Designing a nanobody against a YokE-like PH domain protein

Our target is a YokE-like PH domain-containing protein from Chloroflexota.

Target sequence: MGDYNRSTKEISFEQITPDVMQSINQYIEKYNLGDILKDVSQCIISTSEKIKKGLFGGAGPKLLVQTAILTNRWLILADRVDQNAIYIRTMQLSDITVEDYEKSSFYKMIPDTGLNISGMVTDASENGTFFLPLGKDAAGDKFKEAVIRLVQEAKK

Starting nanobody, numbered sequentially along the chain: QVQLQESGGGLVQAGGSLRLSCAASEHNFSKLVMGWFRQAPGKEREFVAAIGPTDGTTYYADSVKGRFTISRDNAKRTQYLQMSSLKPEDTAVYYCAAVKRLDTGPPSNFLFYWGQGTQVTVSS

All the structures and binding outcomes here are computer predictions, and none has been measured.

Step 1. We begin with Ala97Leu + Phe110Tyr, both in the binder's CDR3. Ala97 rests against the target's Phe106, and Phe110 against its Phe56 and Phe131. Computationally, this binder compares unfavorably with the parent sequence, meaning the best design so far, here the starting one. The model cannot place the variant reliably, so we have no new contacts to read. Both substitutions add bulk and may crowd the interface, but we cannot tell which matters, and we keep neither.

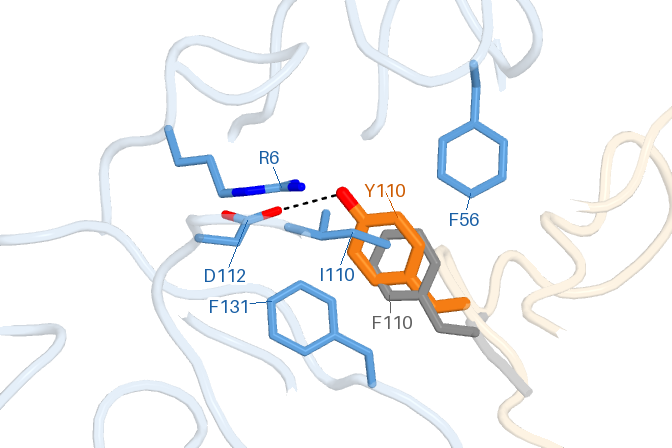
Phe110Tyr near the target's Phe56, Ile110 and Phe131, with the old side chain in gray, the new one in orange and target residues in blue. Each close-up shows one of several predicted models, with close polar atoms joined by dashes; only those that persist from model to model count as bonds in the text.

Step 2. Next is Lys100Arg, at a CDR3 position that has no consistent contact with the target. Grafting it onto the parent sequence leaves the predicted grip about the same. Arginine finds no lasting partner either, and trading one free positive side chain for another probably changes little. Lys100 stays.

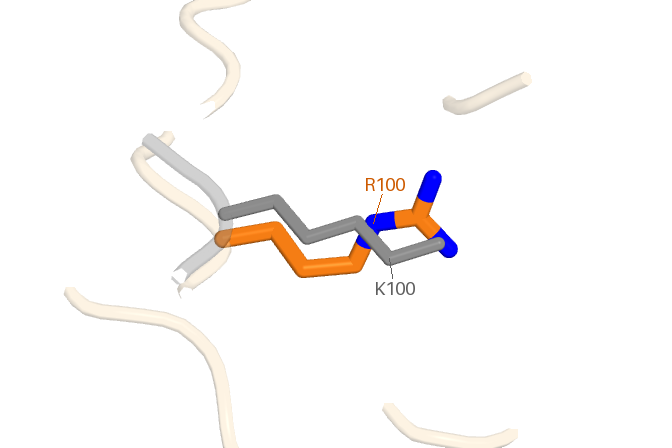
Lys100Arg, with no target residue near enough to draw.

Step 3. Now take Phe112Tyr in CDR3, where the binder's ring lies against Phe106 in a target helix. Once it is introduced, the nanobody is predicted to be a weaker binder. Tyrosine still meets Phe106, so the contacts do not explain the decline. We stay with phenylalanine.

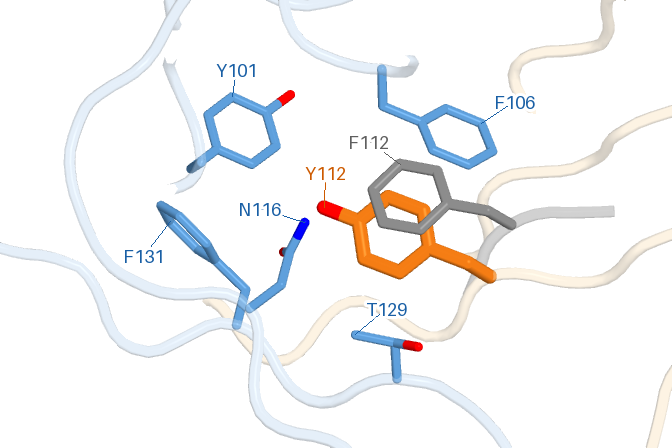
Phe112Tyr beside the target's Tyr101, Phe106, Thr129 and Phe131.

Step 4. We move to CDR2 for Pro53Ala. The proline leans on Leu55 and Phe56 in a target loop. In the model, the binder carrying alanine compares favorably with the parent sequence. Ala53 keeps the Phe56 contact and forms a main-chain hydrogen bond with Leu55. Nearby, the binder's Val33 picks up the target's Ile110, while Val33 and Ala50 lose its Met109. Proline has no amide hydrogen to donate and restricts the backbone, so removing it plausibly lets the two loops pair. We carry Ala53 forward.

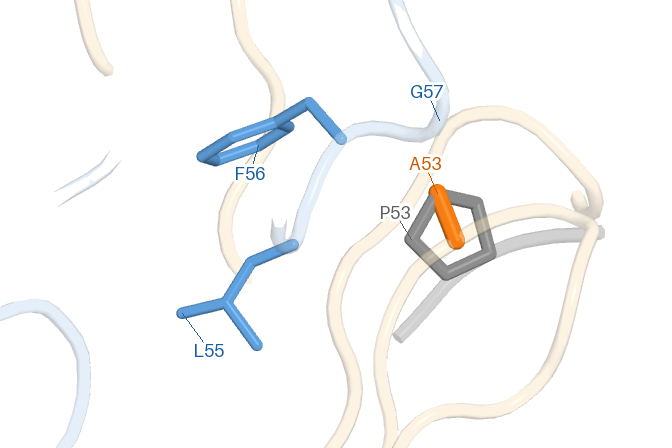
Pro53Ala next to the target's Leu55, Phe56 and Gly57.

Step 5. Back in CDR3, we try Asn109Asp + Phe110Arg. Asn109 hydrogen-bonds to the target's Arg89 and touches its Phe130, while Phe110 sits against its Phe56 and Phe131. Adding the pair improves the predicted grip. Arg110 retains Phe131, hydrogen-bonds to the target's Tyr101 and makes a salt bridge with its Asp112, though it also approaches the positive Arg6. Asp109 only grazes Phe131 in this structure. Arginine seems well suited here, with a long stem to lie along an aromatic ring and a charged tip to reach polar partners. The substitutions arrive together, however, so we cannot divide the credit. Both join the parent sequence.

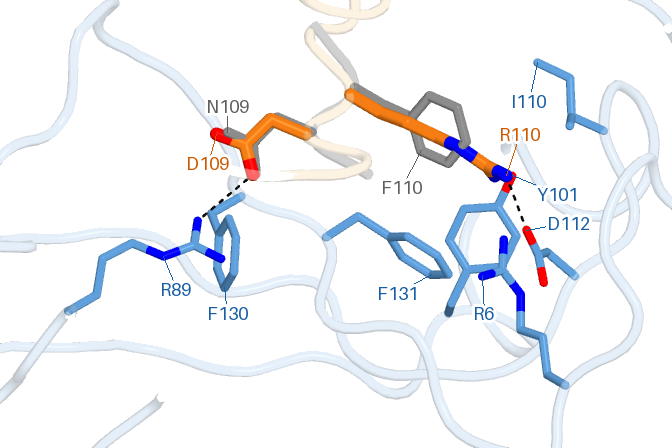
Asn109Asp + Phe110Arg among the target's Arg6, Arg89, Tyr101, Asp112, Phe130 and Phe131.

Step 6. Consider Arg101Tyr + Leu102Thr, also in CDR3. The binder's Arg101 currently forms a salt bridge with the target's Asp3, touches Tyr4, Phe56 and Gly60, and lies near the like charge of Arg6. Leu102 has no regular partner. With these substitutions, the nanobody becomes a tighter binder in the prediction. The new tyrosine lies along the target's Phe56, Ala59, Gly60 and Pro61, while Thr102 remains unengaged. The binder's Ser108 also gains a hydrogen bond to the target's Asp79. A neutral ring may suit this largely nonpolar loop and escape repulsion from Arg6, although this step alone cannot separate the two changes. We keep both.

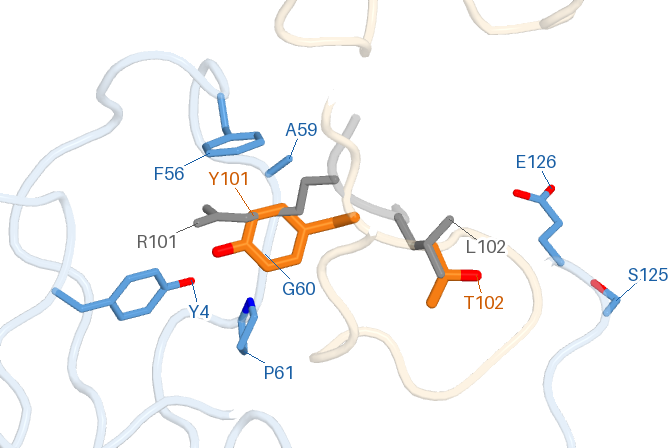
Arg101Tyr + Leu102Thr with the target's Tyr4, Phe56, Ala59, Gly60 and Pro61.

Step 7. Asp109Lys reverses a charge on the binder. In the present parent sequence, Asp109 makes a salt bridge with the target's Arg89, touches Phe130 and sits near the negative Asp79. The lysine variant is computed to bind less well than its parent. It keeps Phe130 and finds a salt bridge with the target's Asp123, but gives up the one with Arg89. That suggests Arg89 is the more valuable partner, and Asp109 remains.

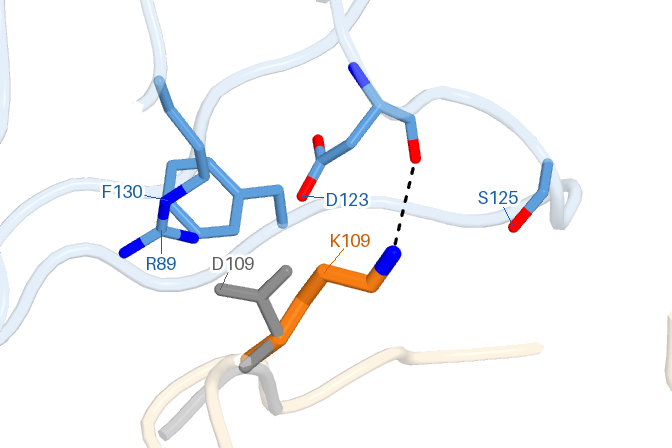
Asp109Lys near the target's Arg89, Asp123 and Phe130.

Step 8. One position earlier is Ser108Ala. The binder's serine touches the target's Leu64 and hydrogen-bonds to its Asp79. Putting alanine here leaves the modelled grip essentially unchanged. Without the hydroxyl, the hydrogen bond disappears, and alanine only brushes the target's Pro61 and Val81. That bond may do little more than repay the cost of taking water away from the two polar groups. We retain Ser108.

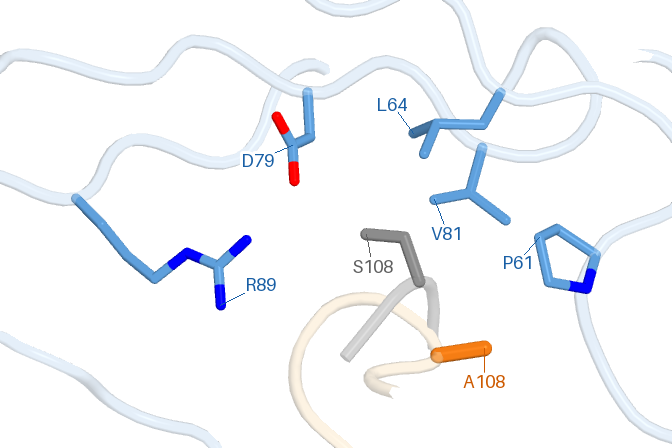
Ser108Ala facing the target's Pro61, Leu64, Asp79 and Val81.

Step 9. We revisit Phe112Tyr in the current background. The binder's Phe112 now contacts the target's Tyr101, Phe106, Thr129 and Phe131, and shares a main-chain hydrogen bond with Thr129. Once tyrosine is in place, the binder is predicted to be neither tighter nor weaker. All those contacts persist, and the hydroxyl adds none. The contrast with step 3 suggests that a substitution's cost depends on its surroundings. The parent sequence stands.

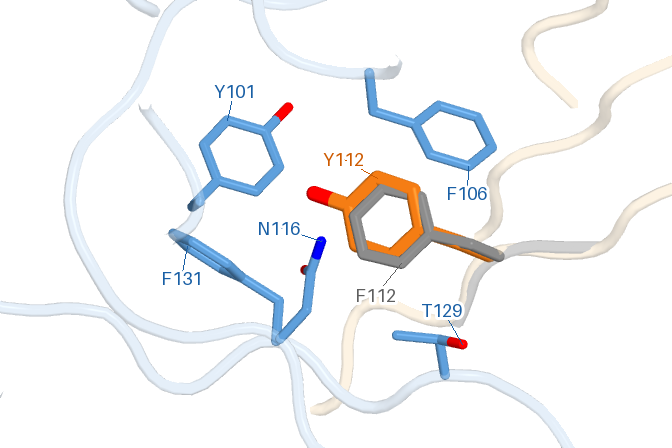
Phe112Tyr among the target's Tyr101, Phe106, Thr129 and Phe131.

Step 10. At the same position, Phe112Ala removes the ring that meets those target residues. Computationally, the alanine variant binds better than the parent sequence. Ala112 still touches Phe106 and keeps the main-chain bond to Thr129. Meanwhile, the binder's Gln1 gains a hydrogen bond to the target's Asn127, and its Arg110 recovers one to the target's Tyr101. Perhaps the backbone pairing is what counts here, and a small side chain lets its neighbors settle, which would also fit tyrosine never helping. Ala112 goes forward.

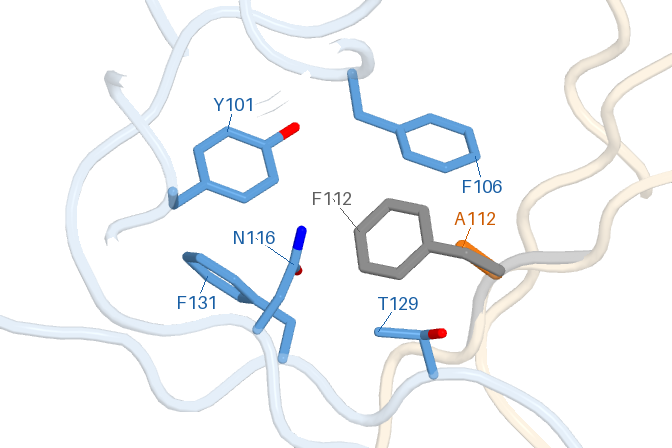
Phe112Ala with the target's Tyr101, Phe106, Thr129 and Phe131.

Step 11. Now we make Asp109Tyr + Arg110Ile. The binder's Asp109 pairs with the target's Arg89 and touches Phe130. Arg110 lies against the target's Phe56 and Phe131, bonds to the Phe131 backbone, and reaches its Tyr101 and Asp112. Grafting in this pair greatly loosens the predicted grip. Tyr109 hydrogen-bonds to Asp79 and touches Arg89 and Phe130, but the new isoleucine holds only Phe56. Both salt bridges vanish, as does one the binder's Lys100 has by now formed with the target's Glu126. Losing this polar network is a likely cause, though we cannot apportion it, and neither substitution is kept.

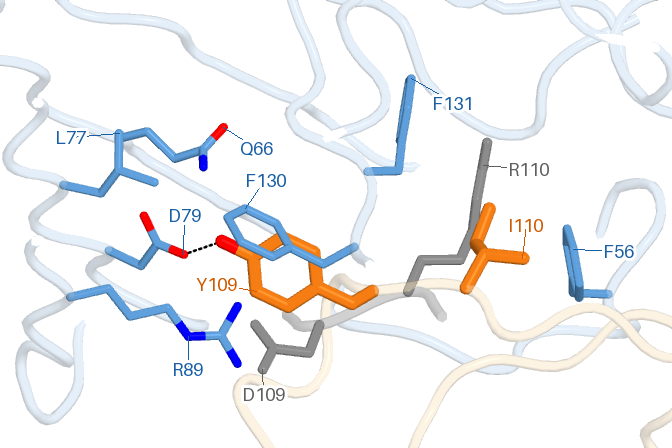
Asp109Tyr + Arg110Ile near the target's Phe56, Asp79, Arg89, Phe130 and Phe131.

Step 12. Next along CDR3 is Leu111Asn, where leucine rests on the target's Glu126 and Phe130. With asparagine, the nanobody becomes a much weaker binder in the model. Asn111 hydrogen-bonds to the backbone of the target's Thr129 but loses both of leucine's contacts. The binder's Gln1 and Lys100 also let go of Asn127 and Glu126. A small polar amide seems a poor replacement for a snug hydrophobic fit against Phe130, so Leu111 stays.

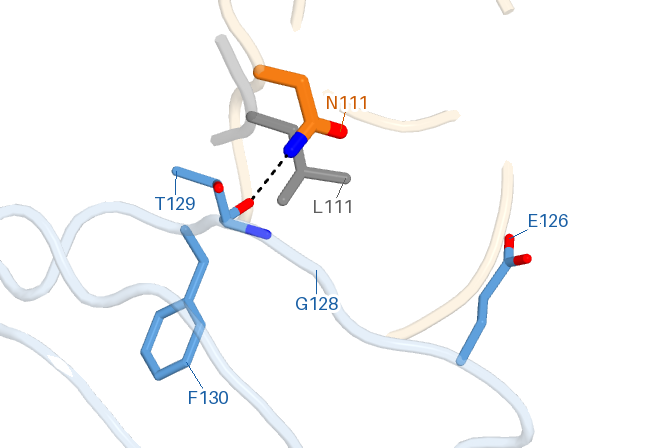
Leu111Asn beside the target's Glu126, Thr129 and Phe130.

Step 13. Tyr101Arg restores the binder's original residue while leaving Thr102 in place. The tyrosine covers the target's Phe56, Ala59, Gly60 and Pro61. By computation, the arginine variant compares very unfavorably with the parent sequence. It regains the salt bridge to Asp3, touches Tyr4 and hydrogen-bonds to the Ala59 backbone, but it loses Pro61 and again approaches the target's Arg6. This isolates position 101 and supports tyrosine as the useful part of step 6, probably through better packing and less repulsion. We keep the tyrosine.

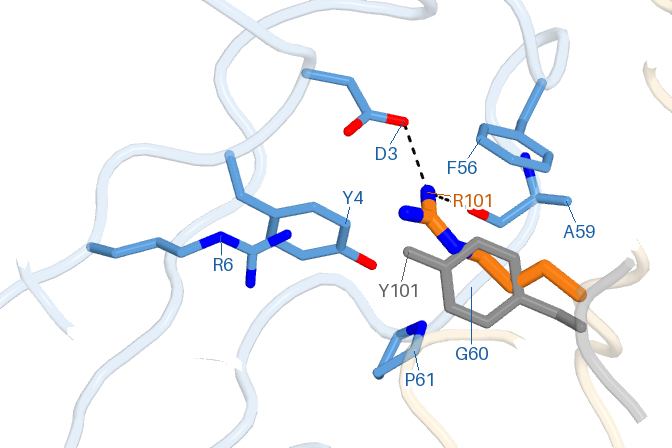
Tyr101Arg with the target's Asp3, Tyr4, Arg6, Phe56, Ala59 and Pro61.

Step 14. Leu111Trp puts a large aromatic ring where the binder's leucine meets the target's Glu126 and Phe130. Introducing it sharply loosens the predicted grip. No dependable bound structure emerges, so we can only guess that tryptophan is too bulky. Taken with step 12, this suggests the site is selective for both size and hydrophobicity. Leucine remains.

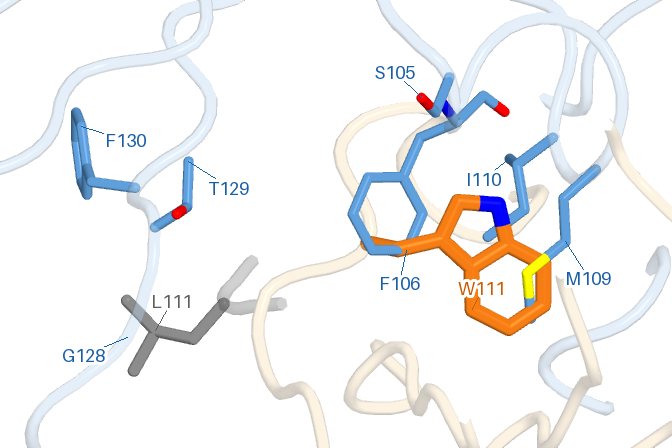
Leu111Trp laid onto the parent's pose, with the target's Phe106, Met109, Thr129 and Phe130.

Step 15. Thr104Asn changes a CDR3 residue that only skims the target's Ser125 and Glu126. With it in place, the binder is expected to be about as tight as before. Asparagine makes no persistent contact, so this position probably contributes little to the interface. Thr104 is retained.

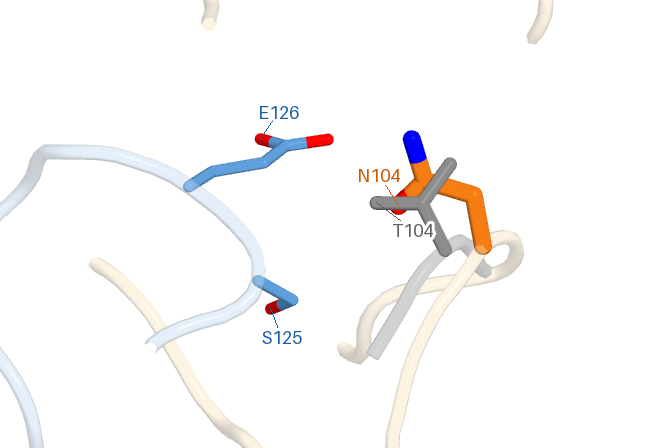
Thr104Asn near the target's Ser125 and Glu126.

Step 16. Now consider Lys100Val + Arg110Tyr. The binder's Lys100 forms a salt bridge with the target's Glu126. Arg110 forms one with the target's Asp112, alongside its contacts with Phe56, Tyr101 and Phe131. Computationally, this variant binds far less well than the parent sequence. Val100 just brushes Phe56. Tyr110 touches the target's Phe56, Ile110 and Phe131 and hydrogen-bonds to Asp112, but lacks arginine's bonds to Tyr101 and the Phe131 backbone. Extra hydrophobic contact apparently cannot make up for the lost charge pairs and hydrogen bonds, though neither substitution is tested alone. We discard both.

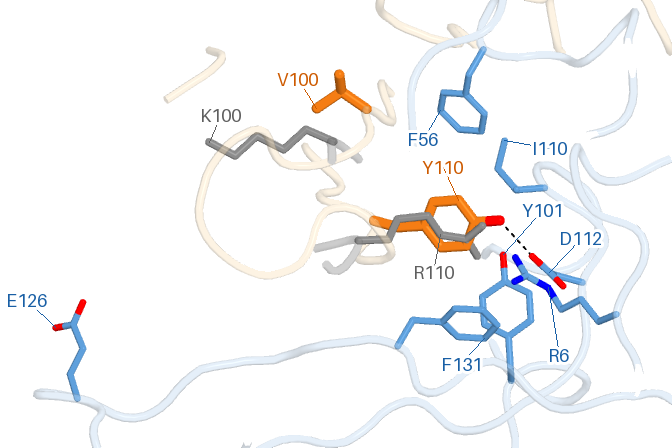
Lys100Val + Arg110Tyr among the target's Phe56, Tyr101, Ile110, Asp112, Glu126 and Phe131.

Our best design is therefore the one from step 10, carrying Pro53Ala + Arg101Tyr + Leu102Thr + Asn109Asp + Phe110Arg + Phe112Ala. It is predicted to bind far better than the starting nanobody, with a confidently modelled interface.

Final sequence: QVQLQESGGGLVQAGGSLRLSCAASEHNFSKLVMGWFRQAPGKEREFVAAIGATDGTTYYADSVKGRFTISRDNAKRTQYLQMSSLKPEDTAVYYCAAVKYTDTGPPSDRLAYWGQGTQVTVSS

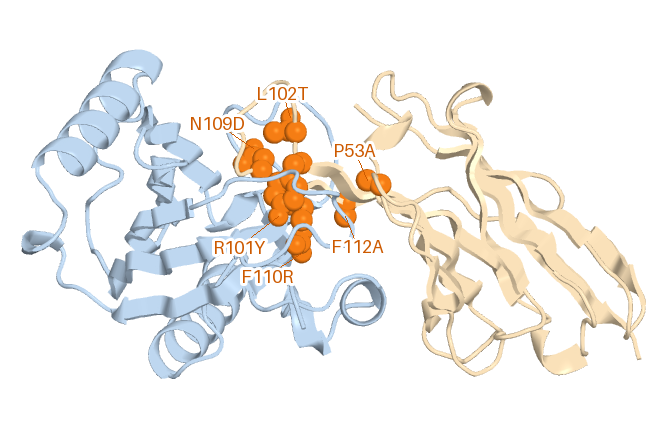
The whole final complex, with the target in pale blue, the binder in pale orange and side chains that differ from the start as orange spheres.

So what does this target want? The predictions favor hydrophobic cover over two patches. The binder's Val33, Ala53, Val99 and Tyr101 surround the target's Phe56 loop, while framework residues Phe37, Phe47 and Trp114 cover the helical stretch from Ser105 to Met109. Of these, only positions 53 and 101 were varied, and they prefer alanine with a free backbone amide and a neutral aromatic ring, respectively.

Along CDR3, the predictions favor an acid at 109 facing the target's Arg89, leucine at 111 against its Phe130, and a small residue at 112, whose backbone pairs with its Thr129. They also support keeping Lys100 and Arg110 opposite the target's Glu126 and Asp112, although those charges were only ever removed alongside other substitutions. Binder positions 104 and 108 tolerate the modest changes tried. What the predictions tell us to avoid is proline at 53, arginine at 101, lysine at 109, a polar or oversized residue at 111, and trading the CDR3 salt bridges for hydrophobic bulk.